# Side-chain changes in a minibinder for a DegV family protein

The target is an EDD domain protein of the DegV family, from Bacillota.

Target sequence: MAIKIVADSSCDLTEEMKKELNVEIAPLILELGDKSFVDDENLDVKQYIKEMNVYEGAPKTACPSPNEYMKRYEGPESVFVVTLSKFLSGSYNSAVLAKDMFMEEIGNKFIHVFDSLSAASGETMVAMKINELAKLNFSENEIVEKVSKYIKEMKTFFLLENLEHLAKAGRLNPIVAKVASMLSIKPIMCGDEGNIKLFEKVRGYKKAFNRLIDVIGEEENNFDDKILGIAHCNCLDRALEFKDAVLKKYNFKDVIIVETKGLSSTYADDGGIVIAF

Starting binder sequence: MTAEEQLLAFVRAGRFTVPGFLALADRLGNEYLRAPSEEGRQAIHAMHEVARLAMDDDDYREFKREFDRRFPQIQ

Folding the sequences together gives this model.
Amino acid sequence: MAIKIVADSSCDLTEEMKKELNVEIAPLILELGDKSFVDDENLDVKQYIKEMNVYEGAPKTACPSPNEYMKRYEGPESVFVVTLSKFLSGSYNSAVLAKDMFMEEIGNKFIHVFDSLSAASGETMVAMKINELAKLNFSENEIVEKVSKYIKEMKTFFLLENLEHLAKAGRLNPIVAKVASMLSIKPIMCGDEGNIKLFEKVRGYKKAFNRLIDVIGEEENNFDDKILGIAHCNCLDRALEFKDAVLKKYNFKDVIIVETKGLSSTYADDGGIVIAF
Amino acid sequence: MTAEEQLLAFVRAGRFTVPGFLALADRLGNEYLRAPSEEGRQAIHAMHEVARLAMDDDDYREFKREFDRRFPQIQ
């Protein structure tokens, strides 16, 4: 069976990965005041980050329209969609509405929308799992079942240098972000059923970084069939250091490193790391 | 003074102790029960997050337990 993956632009992928996984990206829109950016292959992500960091207001984002999803559902392939957590964005709901519109206006075909309950490297891992199962010749319904279970079991953690953008976006109270800064706390954050939560407070970035490596072993005890996904915002050296340290302690099958695109960079900011396993 | 302004003033004063947080909790909790609002609810939630960040785990648990005892109707 031929498959196509459609993902929102929070799914961080290299150009090579997009080809290998047969992924089409439905872009989110990024806004800095009156200035608007489409989070697609033409976005200069480094320039966007520079503009975001001098912008004094809150960055805003808009999920892909149903039309942006719907036009990518066309073709002979069975379609699997990967979106941001529905608790973080309207992207899931937009993709589902696009499916309904497609069936009513264009015609019947297999389209399934996954809520990843995650973002960034978590969406990357879901896309890779779909492709893996399709290459093993599982049926459409088997892929839905297995990927849905994978999503429920997948763990997402992140460590950011700066919590300000999460706070400005309404995902974290600004006073909480201010207190963390005042106390030099770099909290380990996690996904919890698709919501962002503080997992553990840690004083100082280096201690938080090392603590997160240990957390992996506390959260999982069998790595033989697991892949670790690492998304980084302008800190490849940190991502490589994290990979090396994790592989010294845990026998992951593989480690994937991707650079954040516009949406993920908006919230991760310089130095941010998002892991999923 | 709004609930959020009270929380910010408390943070600036820097008294991150169980009695300090409970005094703030009494003010915010009683104001919320008298005049419920989403802003008051969010400030109480933020107070808990600040307490969790600022105090060790045992002190935070003591604060949380006592808050729940004083304000069982606030979720």

Every structure and outcome here reflects a computer prediction of the interface rather than an experiment.

1. Q: The binder's D57, in helix 4, only grazes the target's K201. What does D57P do? A: The predicted effect is neutral, so the starting design remains the running best. Proline makes no lasting target contact, while the binder's L53 trades target V176 for K201. Position 57 seems to contribute little.

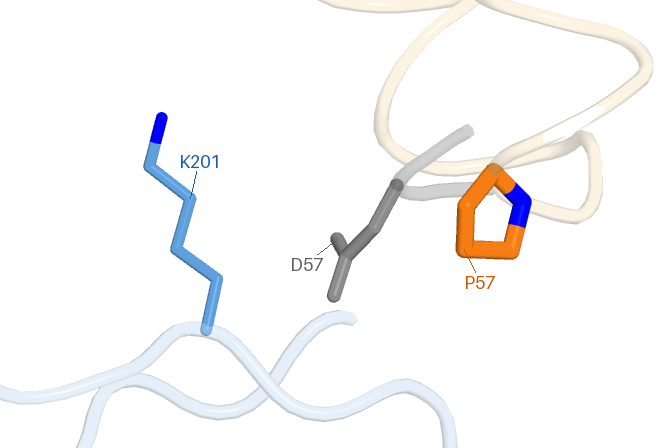
D57P beside target K201, with the old side chain in gray, the new one in orange and target residues in blue. Throughout, dashed lines are the polar contacts of just the one model drawn; only those that persist from model to model count as bonds in the text.

2. Q: In helix 1, the binder's E4 rests against target I175. How does E4Q fare? A: It is computed to be favorable and joins the running best. Q4 keeps I175 and adds a hydrogen bond to target N173, while binder L53 picks up target A180. The amide can both donate and accept hydrogen bonds, which may suit it to N173.

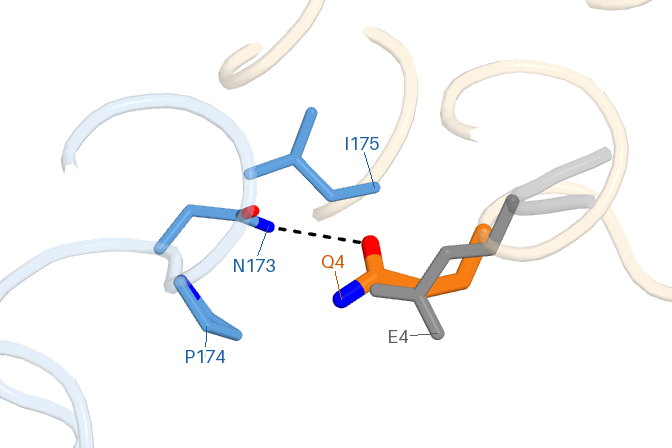
E4Q with target N173, P174 and I175.

3. Q: The binder's V50, in helix 3, sits against target V176 and V179. What happens with V50F? A: This candidate is expected to be a much weaker binder, and valine stays. The complex has no reliable predicted arrangement, so new contacts cannot be assigned. The ring is probably too large for the space between the helices.

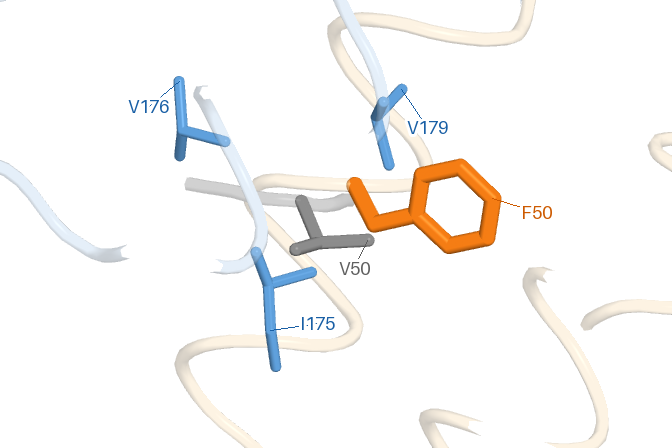
V50F with target I175, V176 and V179.

4. Q: Also in helix 3, binder L53 touches target V176, V179, A180, I185 and L198, and its backbone hydrogen-bonds to K201. What follows from L53F? A: The predicted effect is negative, and leucine is kept. The binder can no longer be placed with confidence. A rigid ring may fit this hydrophobic hollow poorly.

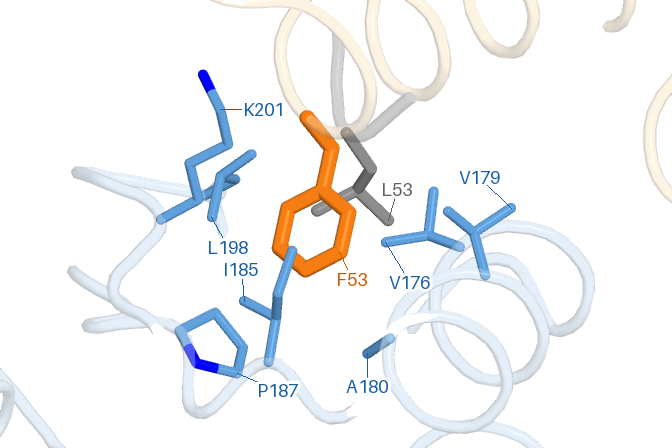
L53F among target residues including V176, V179, A180, I185 and L198.

5. Q: The binder's R52, in helix 3, hydrogen-bonds to the backbone of target L198 and F199, while its own backbone bonds to K201. Does R52I matter? A: The prediction is essentially unchanged, so arginine remains. Isoleucine keeps the K201 bond and lies against L198, and binder L8 loses touch with target K178. Hydrophobic contact may roughly offset the lost hydrogen bonds.

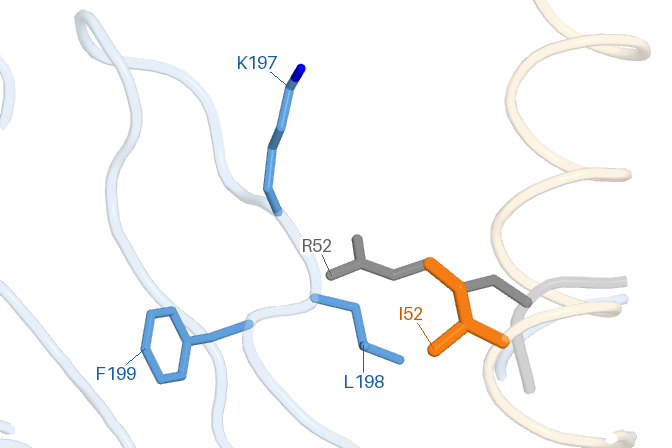
R52I with target K197, L198 and F199.

6. Q: In helix 1, binder R12 has no consistent contact with the target. What does reversing its charge with R12D do? A: The predicted effect is positive, and the change is carried forward. D12 forms a salt bridge with target K178, and the binder's loop residue F16 meets target M182. Placing a negative charge near the lysine, where a positive one sat, likely explains the gain.

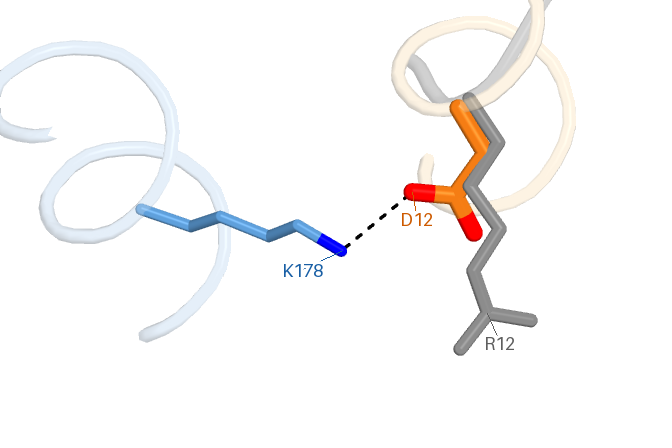
R12D with target K178.

7. Q: The binder's D56 lies in a loop and brushes target K201. How does D56Y compare? A: It is computed to be unfavorable and is set aside. Tyrosine finds no stable partner, and the backbone of binder R52 loses its hydrogen bond to K201. The bulky ring may disturb the loop and the adjoining end of helix 3.

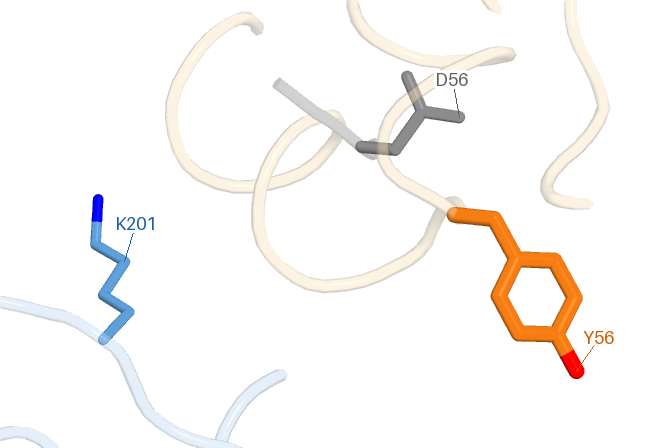
D56Y with target K201.

8. Q: Binder L8, in helix 1, leans on target I175. What comes of swapping it for its isomer, L8I? A: A weaker binder is expected, so L8 stays. Isoleucine still reaches I175, but binder Q4 loses both I175 and its hydrogen bond to target N173. Branching closer to the backbone may shift how this helix sits.

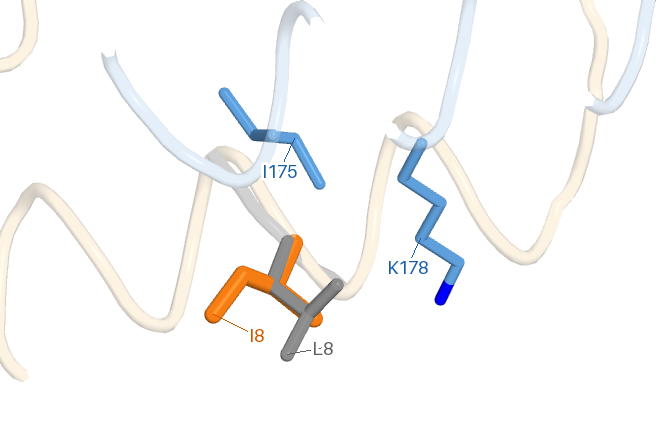
L8I with target I175 and K178.

9. Q: Binder R52 still bonds to the backbone of target L198 and F199, and through its own backbone to K201. What about R52F? A: The change is computed to be favorable and enters the running best. F52 lies against target L198 and E200 and keeps the K201 bond. Binder F16 loses target M182, and binder L53 loses its backbone bond to K201. A broad ring against the target's strand apparently outweighs these losses and that of arginine's hydrogen bonds.

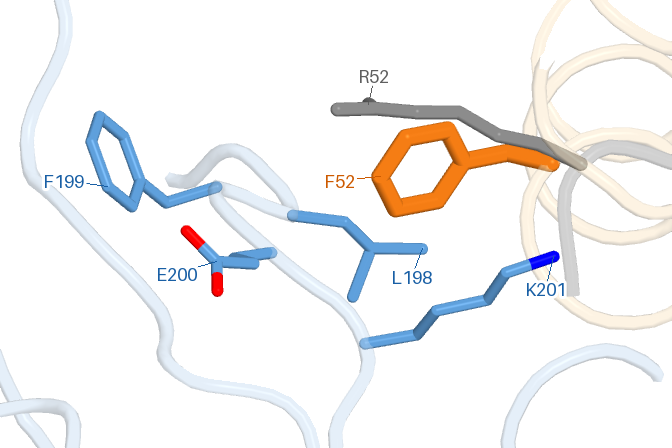
R52F with target L198, F199, E200 and K201.

10. Q: Back in the loop, binder D56 makes only glancing contact with target K201. What does D56S bring? A: The computed result is about level, and aspartate is retained. Serine touches K201 just as lightly. Taken with the tyrosine result, this suggests that size matters more here than charge.

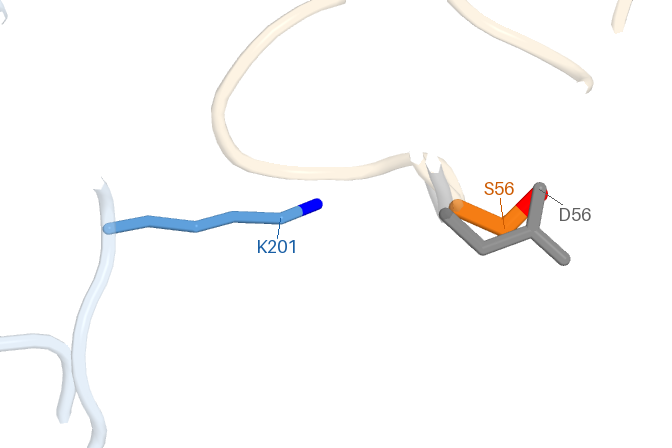
D56S with target K201.

11. Q: In helix 3, the binder's E49 contacts target V176 and L198. How does shortening it with E49D turn out? A: This candidate is expected to be a stronger binder and becomes the running best. Aspartate carries the same charge and touches the same residues, so the contacts do not explain the gain.

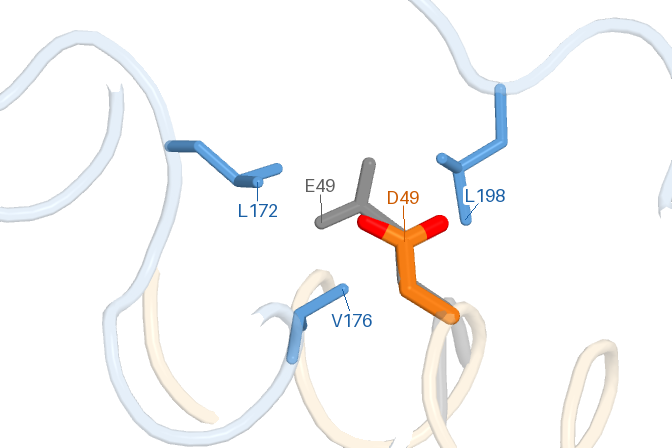
E49D with target L172, V176 and L198.

12. Q: Binder L53 now nestles among target V179, A180, I185 and L198. What does L53F do with D12, D49 and F52 in place? A: The predicted effect is strongly negative, and the change is dropped. The ring touches target V176, V179, A180, I185 and K201 but gives up L198, and binder F52 loses target E200. Fitting in the extra bulk seems to displace the neighboring ring.

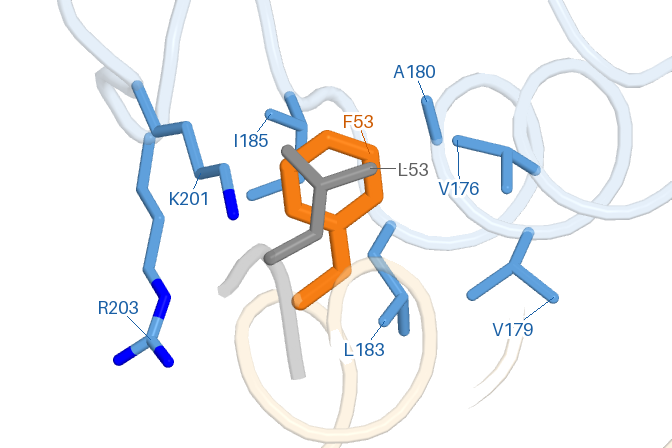
L53F among target residues including V176, V179, A180, I185 and K201.

13. Q: With binder L53 in that same cluster of target V179, A180, I185 and L198, how does L53Y do? A: It is computed to be highly unfavorable, leaving the running best as it is. No trustworthy bound structure emerges. Tyrosine probably shares phenylalanine's size problem, and it also brings a hydroxyl to a nonpolar site.

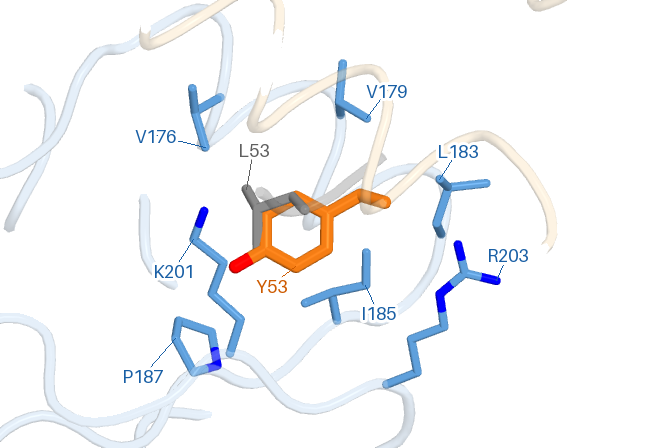
L53Y among target residues including V176, V179, L183 and I185.

14. Q: The binder's L8 still rests on target I175. What is the effect of L8M? A: Predicted binding is about the same, so leucine stays. Methionine keeps I175 and also reaches target K178, with no evident benefit. Like leucine, it is unbranched next to the backbone, which may be why it is tolerated where isoleucine is not.

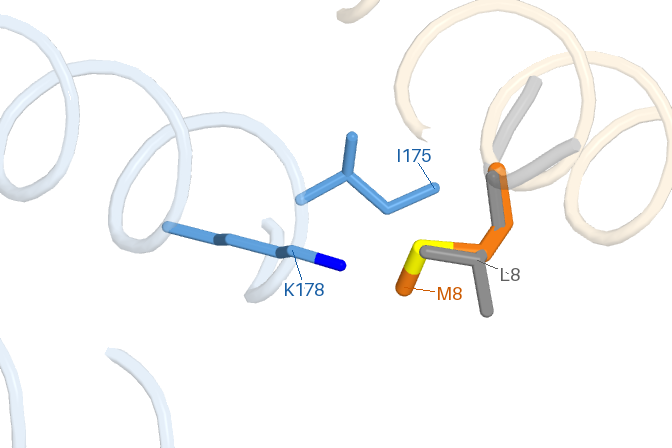
L8M with target I175 and K178.

15. Q: Binder F52 covers target L198 and E200, with its backbone bonded to K201. Where does F52L lead? A: A far weaker binder is expected, and phenylalanine is kept. Leucine preserves L198 and the K201 bond but misses E200, as isoleucine does. The ring's shape and reach seem to matter, though this small difference in contacts may not explain so large a drop.

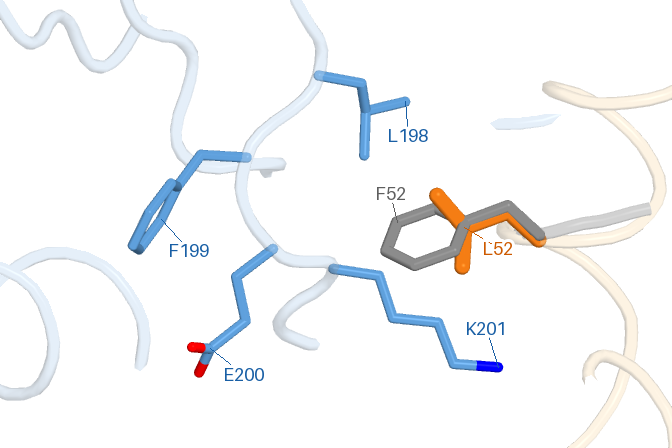
F52L with target L198, F199, E200 and K201.

The best design overall combines E4Q, R12D, E49D and R52F, and is expected to be a much stronger binder than the start, with a confidently predicted interface.

Final binder sequence: MTAQEQLLAFVDAGRFTVPGFLALADRLGNEYLRAPSEEGRQAIHAMHDVAFLAMDDDDYREFKREFDRRFPQIQ

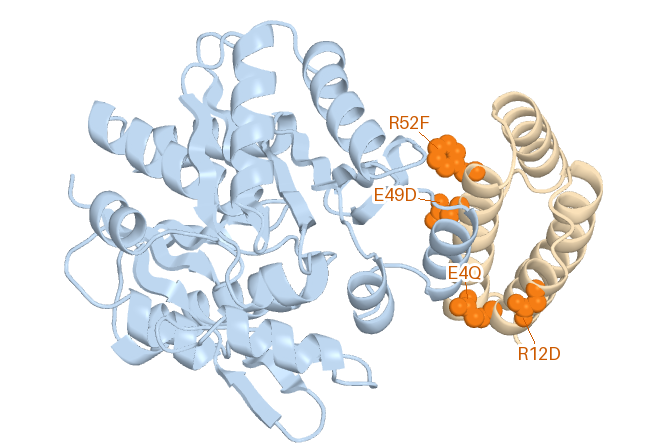
The final complex, with the target in pale blue, the binder in pale orange and side chains that differ from the start as orange spheres.

Against this target, the predictions favor a closely fitted hydrophobic center on binder helices 1 and 3. Binder L7, L8 and V11 gather around target I175, and V11 also reaches target V179. A compact valine at binder position 50 suits target V176 and V179, while leucine at 53 fits among target V179, A180, I185 and L198.

Around that center, they favor an amide at binder position 4 for target N173, an acid at 12 for target K178, aspartate over glutamate at 49, and an aromatic ring at 52 against target L198 and E200. The backbones of binder F52 and M55 hold target K201.

The predictions argue against aromatic bulk at binder positions 50, 53 and 56, isoleucine at 8, and trading the ring at 52 for leucine. Methionine at 8, serine at 56 and proline at 57 appear tolerated but offer no computed advantage.